# Tuning a minibinder against a Vagococcus DUF1694 protein

A leucine on an accessible β-strand marked the middle of this binding site, offering backbone hydrogen bonds and a nonpolar side chain at the same spot. The target was a DUF1694 domain-containing protein from Vagococcus, and its partner was a 64-residue minibinder. All structures and binding effects described here came from prediction, and none was measured.

Target sequence: MKHNKDINNYIQKEFSGTNNFKQSEKNQYLGVLVERIYILIKKSDVNNKAYQTTIENIIANNPGGKIKINADLEMKSRLTFIKIAQKHNTPFTLVDNDTSLDSTTQVAAIYHFEQPTHQDKIDVSEFTM

Starting binder: MDLTPEERRALEAIAAAARGRGFPAFPDLSRESLDRIVRRVLGARMAFRRRDGRREIEFVPLPQ

Folding the sequences together gives this model.
């Protein structure tokens, strides 16, 4: 919720000179800086078909991004987002944290760009249908 | 989608590689075989990367 507001941009600028803050943020979001996220879906929501459709429509209407997919998802869930990426000619990446560290990420998949997206909301569950 | 047994093994091996673990049930599955299956099944090429303590397997769509 608050990740989509100017506070995220402010926090990034305040701590942009330290890898520790960017590293912790990257660990939570599959290696992606929050400011570069267009939309994400949590593991708890990953099989929600309406949310899957919302993400697919966003990708179709806003091409040029990339999809990061949590490598720890079940095969069926991984295939869902791989198929979306394939259908829309979108590069995708399977991402895993080092297994020697406990993963705390709640994220299943992220559509992102290489530049700030300026999104007010990034969690698909918070989008108004 | 019905996957062949070979295709399912390849997709599981890819996921295991991304998690930093071998896929011990497929000792004979080579990188070349994975590349071939990925090209056929996904229309893509693979690149393996390690970034900031994460293992990543990037898939880039091939031209038609």
């Amino acid at each position: 919720m608050k990740h989509n507001k100017d506070i995220n941009n402010y926090i990034q600028k305040e701590f942009s000179g330290t890898n520790n803050f960017k590293q912790s943020e990257k660990n939570q979001y599959l290696g992606v800086l929050v400011e570069r996220i267009y939309i994400l879906i949590k593991k708890s929501d990953v099989n929600n078909k309406a949310y899957q459709t919302t993400i697919e429509n966003i990708i179709a209407n806003n091409p040029g991004g990339k999809i990061k997919i949590n490598a720890d998802l079940e095969m069926k869930s991984r295939l869902t987002f791989i198929k979306i990426a394939q259908k829309h000619n979108t590069p995708f990446t399977l991402v895993d944290n080092d297994t020697s560290l406990d993963s705390t990420t709640q994220v299943a998949a992220i559509y992102h760009f290489e530049q700030p997206t300026h999104q007010d909301k990034i969690d698909v569950s918070e989008f108004t249908m | 989608m019905d996957l062949t047994p070979e295709e399912r093994r390849a997709l599981e091996a890819i996921a295991a590689a991304a998690r930093g673990r071998g896929f011990p049930a497929f000792p004979d599955l080579s990188r070349e075989s994975l590349d071939r299956i990925v090209r056929r099944v996904l229309g893509a090429r693979m690149a393996f990367r390690r970034r900031d303590g994460r293992r990543e397997i990037e898939f880039v769509p091939l031209p038609q």

Initially, the binder's second strand paired with the target's backbone at Phe92, Leu94 and Asp96. Its first helix lay against target Ala71, Met75 and Arg78, and its second reached target Ile82 and Gln86. Every mutation below was made in the binder, and each design was built from and compared with the incumbent, the best design up to that point.

## Design 1: Ile57Val

Ile57, in the pairing strand, hydrogen-bonded backbone to backbone with target Leu94. Shortening it to valine was computed to be unfavorable. That bond survived, while binder Leu3 reached target Leu79 and binder Asp52 lost its hydrogen bond to target Gln23. These changes did not clearly explain the drop.

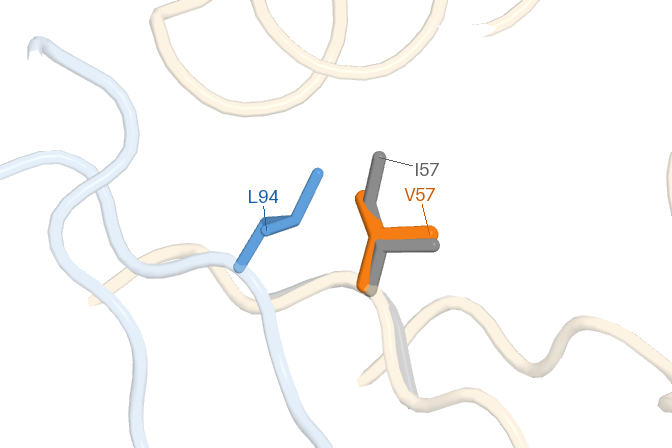
Ile57Val beside target Leu94, with the old binder laid onto the new pose, the old side chain gray, the new one orange and target residues blue. Here and below, any dashes link polar atoms that lie close in one sampled model; only those that persist from model to model count as bonds in the text.

## Design 2: Glu56Asp

Glu56 formed a salt bridge with target Lys68 and rested on target Thr93 and Val95. With aspartate there, the design ranked far lower, and no reliable binding arrangement emerged. The charge was unchanged, so lost reach or aspartate's poor fit to β-strands may have been responsible.

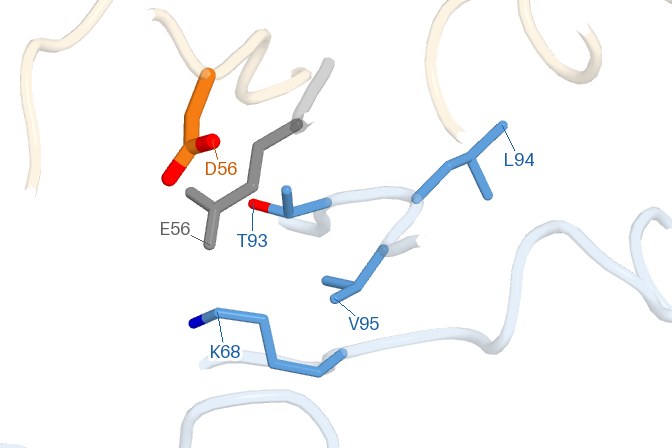
Glu56Asp with target Lys68, Thr93, Leu94 and Val95.

## Design 3: Glu56Ala

Alanine removed both the charge and most of the side chain that had covered target Thr93 and Val95. This was computed to be strongly unfavorable. Ala56 made no lasting contact, and the binder shifted, losing hydrogen bonds to target Gln23 and Gln86 while its Glu58 paired with target Lys66. Both substitutions suggested that position 56 needed length.

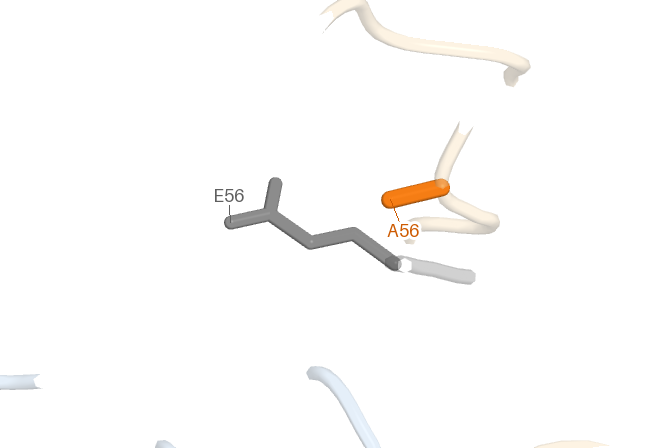
Glu56Ala, with the old binder laid onto the new pose and no target residue near enough to draw.

## Design 4: Arg8Phe

Arg8, in the first helix, only grazed target Met75. The phenylalanine design ranked lower. Its ring did settle on the methionine, usually a good partner for aromatics, but binder Arg51 now lay near target Lys68. Repulsion between those charges may have offset the added packing.

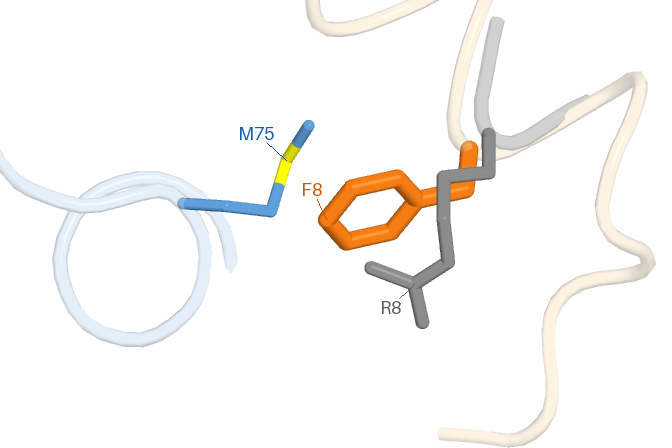
Arg8Phe next to target Met75.

## Design 5: Ile57Tyr

Tyrosine placed a large ring where Ile57 paired with target Leu94. The computed effect was very unfavorable, leaving no dependable model of the complex. The ring may have been too bulky for this position.

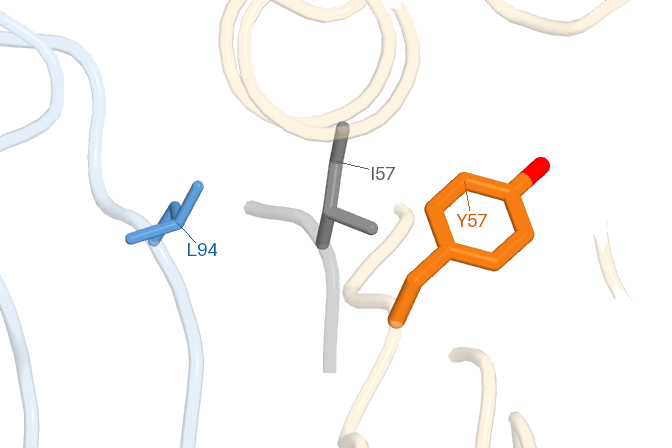
Ile57Tyr with target Leu94.

## Design 6: Val60Thr

Val60 sat in the pairing strand without consistently touching the target. Changing it to threonine ranked higher, and this design became the incumbent. Thr60 also stayed clear of the target, but binder Glu58 now lay against target Thr93. Threonine keeps valine's strand-friendly branching while adding a hydroxyl, which perhaps suited an exposed position.

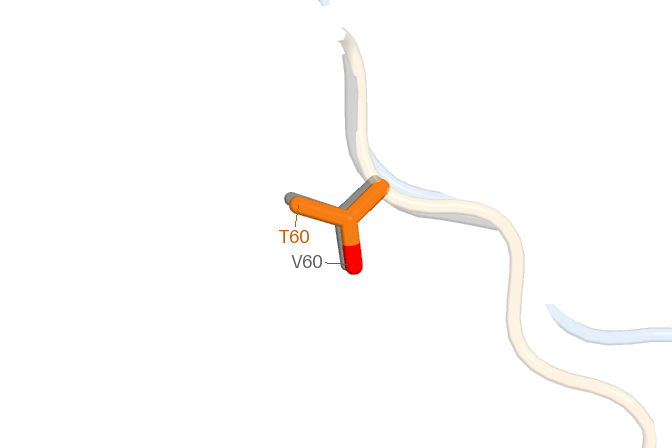
Val60Thr, with no target residue close enough to show.

## Design 7: Ala15Gly, Arg19Lys and Arg54Glu

Ala15 touched target Arg78, Arg19 contacted target Ala71 and formed a salt bridge with target Asp72, and Arg54 lay on target Gly31. Together, the three mutations ranked far lower and gave no trustworthy pose. Glycine could have loosened the helix, lysine offered fewer hydrogen bonds, and glutamate reversed a charge near target Asp96. None could be singled out.

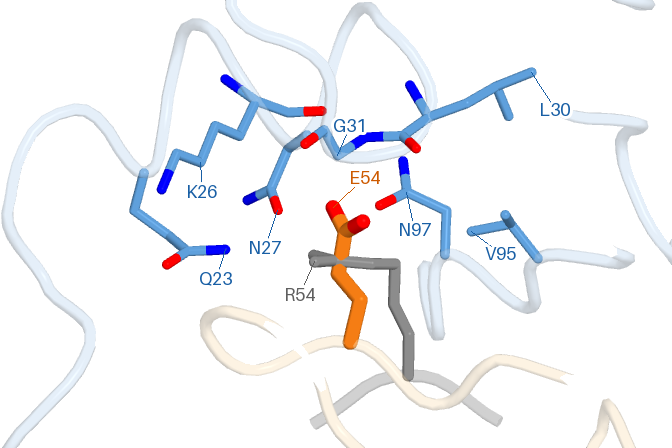
Arg54Glu among target Gln23, Lys26, Asn27, Leu30, Gly31, Val95 and Asn97.

## Design 8: Ile57Tyr with Thr60 present

Ile57 still paired with target Leu94 when tyrosine was tried in the new incumbent. The mutation was computed to be highly unfavorable. This time the backbone hydrogen bond persisted, so the contacts gave no explanation, although excess bulk would fit both tyrosine results.

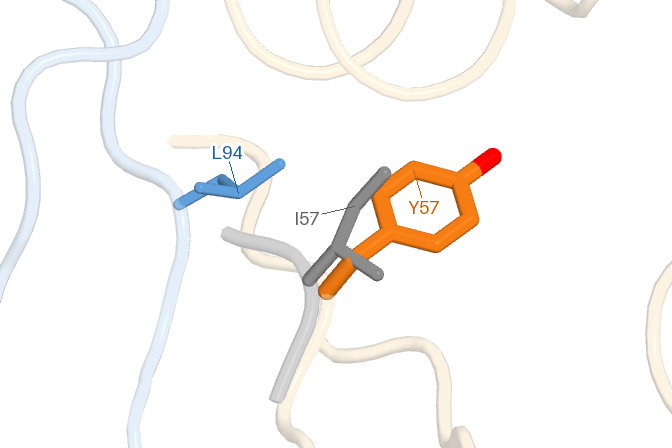
Ile57Tyr in the Thr60 background, beside target Leu94.

## Design 9: Arg54Gln

Arg54, which lay against target Gly31, was exchanged for shorter, neutral glutamine. The design ranked much lower. Gln54 touched target Val95, and the binder moved so that its Phe23 and Phe48 met the target's N-terminal stretch. Arginine's length or charge probably helped hold this end of the strand in place.

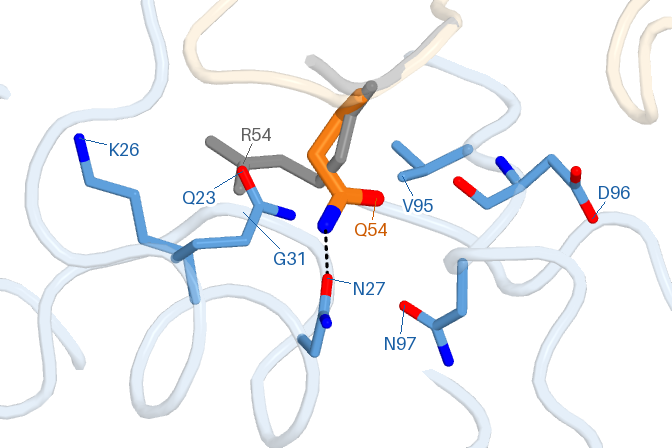
Arg54Gln, with the old binder laid onto the new pose, near target Gln23, Lys26, Asn27, Gly31, Val95, Asp96 and Asn97.

## Design 10: Arg19Ala, Glu56Asp and Glu58Tyr

Arg19 engaged target Ala71 and Asp72, Glu56 engaged target Lys68, Thr93 and Val95, and Glu58 touched target Thr93. The combination was computed to be strongly unfavorable, with no convincing placement of the binder. Glu56Asp alone had behaved similarly, so little could be inferred about the other two mutations.

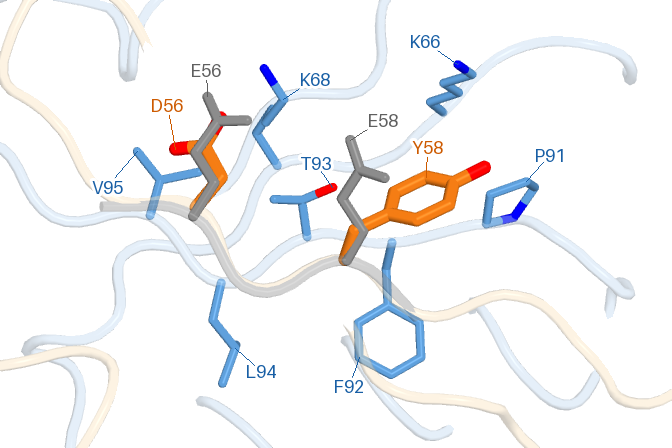
Glu56Asp and Glu58Tyr, laid onto the earlier design's pose, with target Lys66, Lys68 and Pro91 through Val95.

## Design 11: Ile57Val with Thr60 present

Valine again replaced the isoleucine paired with target Leu94, now alongside Thr60. This design ranked higher and became the incumbent. The backbone bond remained and binder Arg54 left target Gly31, neither of which explained the gain. The reversal from Design 1 could reflect the changed strand or variability in the predictions.

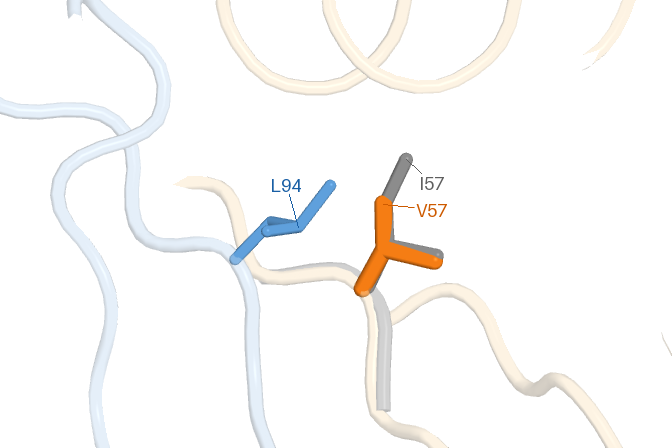
Ile57Val in the Thr60 background, beside target Leu94.

## Design 12: Arg21Glu, Phe23Leu and Pro24Glu

These three loop residues had no persistent contact with the target. Replacing them together was computed to be favorable, and all three mutations were carried forward. The new side chains also stayed off the target, while binder Leu42 gained contact with target Phe92 and binder Arg19 lost its salt bridge to target Asp72. The loop may have adjusted how the helices sat, but no single mutation could be credited.

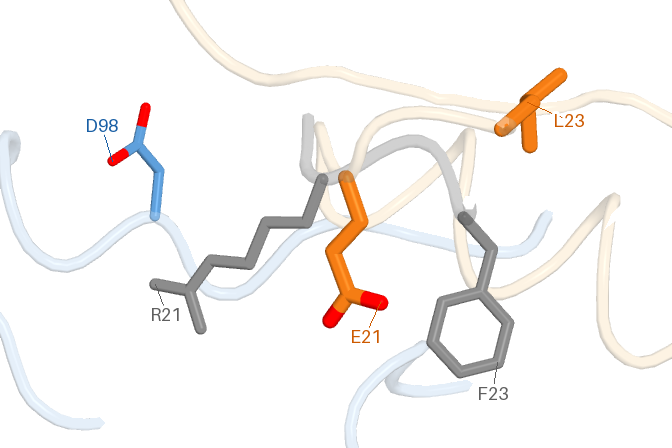
Arg21Glu and Phe23Leu, with target Asp98.

## Design 13: Ala18Arg

Ala18, in the first helix, brushed target Ala71, Leu94 and Asp96. Arginine here ranked far lower. It reached target Ala71 and formed a salt bridge with target Asp96, but binder Arg19 lost its hold on that same alanine, and binder Ala15 left target Arg78. The long side chain apparently displaced its neighbors.

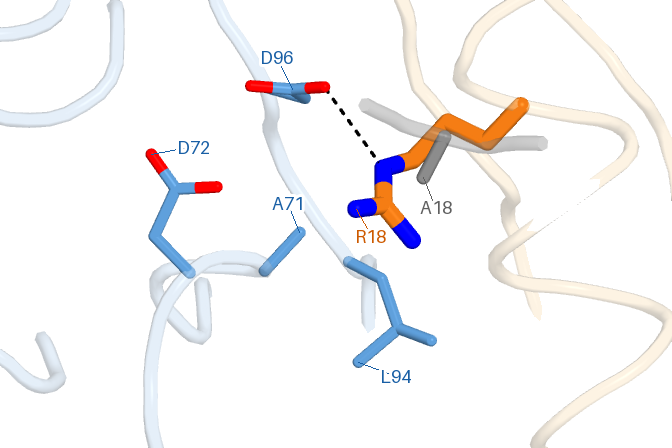
Ala18Arg among target Ala71, Asp72, Leu94 and Asp96.

## Design 14: Asp28Glu, Glu32Ala and Arg50Val

These residues, in a loop, the second helix and the first strand respectively, made no regular target contact. The design ranked about level with the incumbent and was not kept. The replacements likewise stayed off the target. Binder Glu56 regained its salt bridge to target Lys68, which had lapsed in the incumbent, without a net predicted benefit.

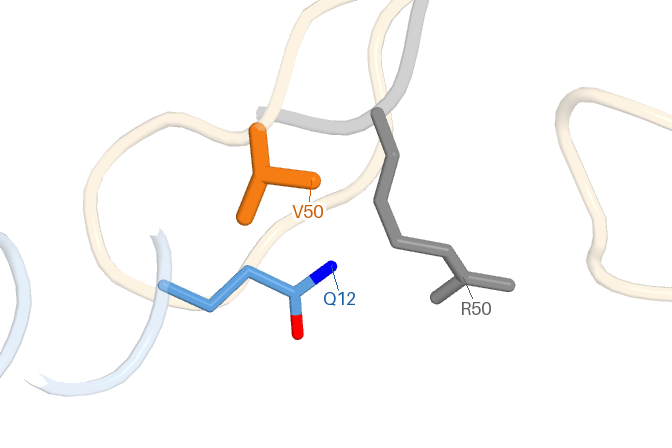
Arg50Val, with target Gln12.

## Design 15: Glu12Trp, Ala15Gln and Glu58Thr

Glu12 rested on target Met75, Ala15 on target Arg78, and Glu58 on target Thr93. The three mutations together were computed to be very unfavorable. Trp12 kept the methionine contact, while Gln15 and Thr58 added hydrogen bonds to their respective partners. However, binder Arg19 moved from target Ala71 and Asp72 to Asp96, and binder Leu42 lost target Ile82. Larger side chains may have pushed the helices out of position, though the individual effects were not separated.

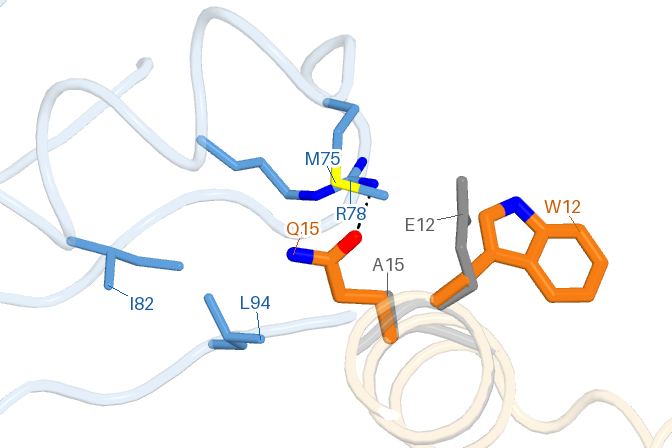
Ala15Gln and Glu12Trp, with the old binder laid onto the new pose, near target Met75, Arg78, Ile82 and Leu94.

## Design 16: Arg50Val

Arg50, which had no stable target partner, was now mutated alone. The change was computed to be roughly neutral, and the incumbent stayed. Val50 found no partner either. The salt bridge from binder Glu56 to target Lys68 reappeared, again suggesting that it added little by itself.

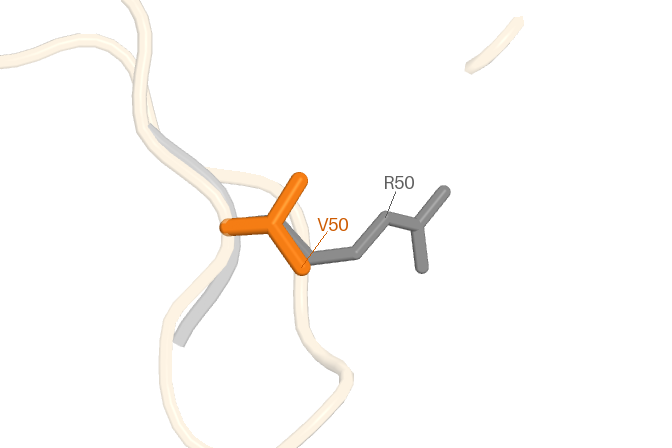
Arg50Val, with no target residue within drawing range.

## Design 17: Ile14Leu

Ile14, in the first helix, lightly touched target Leu94. Leucine left the ranking essentially unchanged and was not retained. It made the same marginal contact, while binder Ala18 moved closer against that target leucine. Either branched side chain seemed to fit.

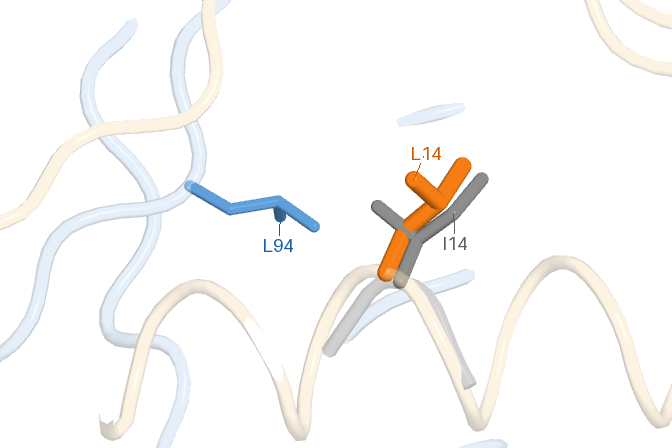
Ile14Leu near target Leu94.

## The resulting binder

Design 12 was the best overall, carrying Arg21Glu, Phe23Leu, Pro24Glu, Ile57Val and Val60Thr. It ranked far higher than the starting binder, and its interface was predicted with confidence.

Final binder: MDLTPEERRALEAIAAAARGEGLEAFPDLSRESLDRIVRRVLGARMAFRRRDGRREVEFTPLPQ

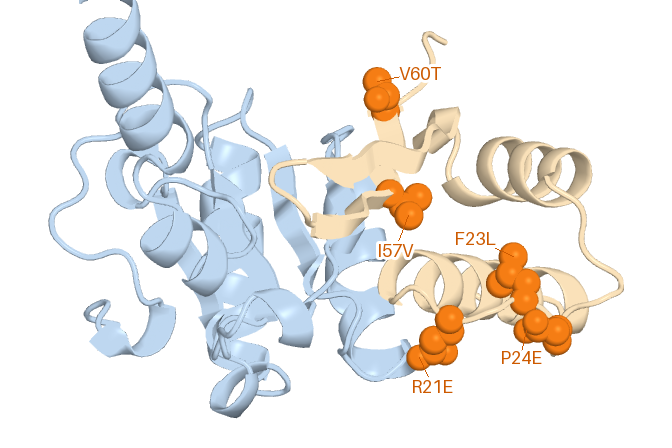
The whole final complex, with the target pale blue, the binder pale orange and the side chains that differ from the start shown as orange spheres.

## What this target wants from a binder

The predictions favored a binder strand paired through positions 55, 57 and 59 with target Asp96, Leu94 and Phe92. Along it, they preferred a long arginine at 54, a glutamate at 56 covering target Thr93 and Val95, and threonine at 60. Position 57 suited a compact, branched side chain, with valine preferred only once Thr60 was present.

In the modelled helices, binder Arg8, Leu11 and Glu12 covered target Met75, Arg19 held target Ala71, and Leu42 met target Ile82 and Phe92. Position 18 favored a small side chain. Several of these contacts, like those of binder Phe59, were never tested by individual mutations.

The predictions argued against shortening residues 54 or 56, or introducing Phe8, Arg18 or Tyr57. New hydrogen bonds and salt bridges did not help when established contacts were lost alongside them, whereas the computed gains came from conservative strand changes and a loop that did not itself hold the target.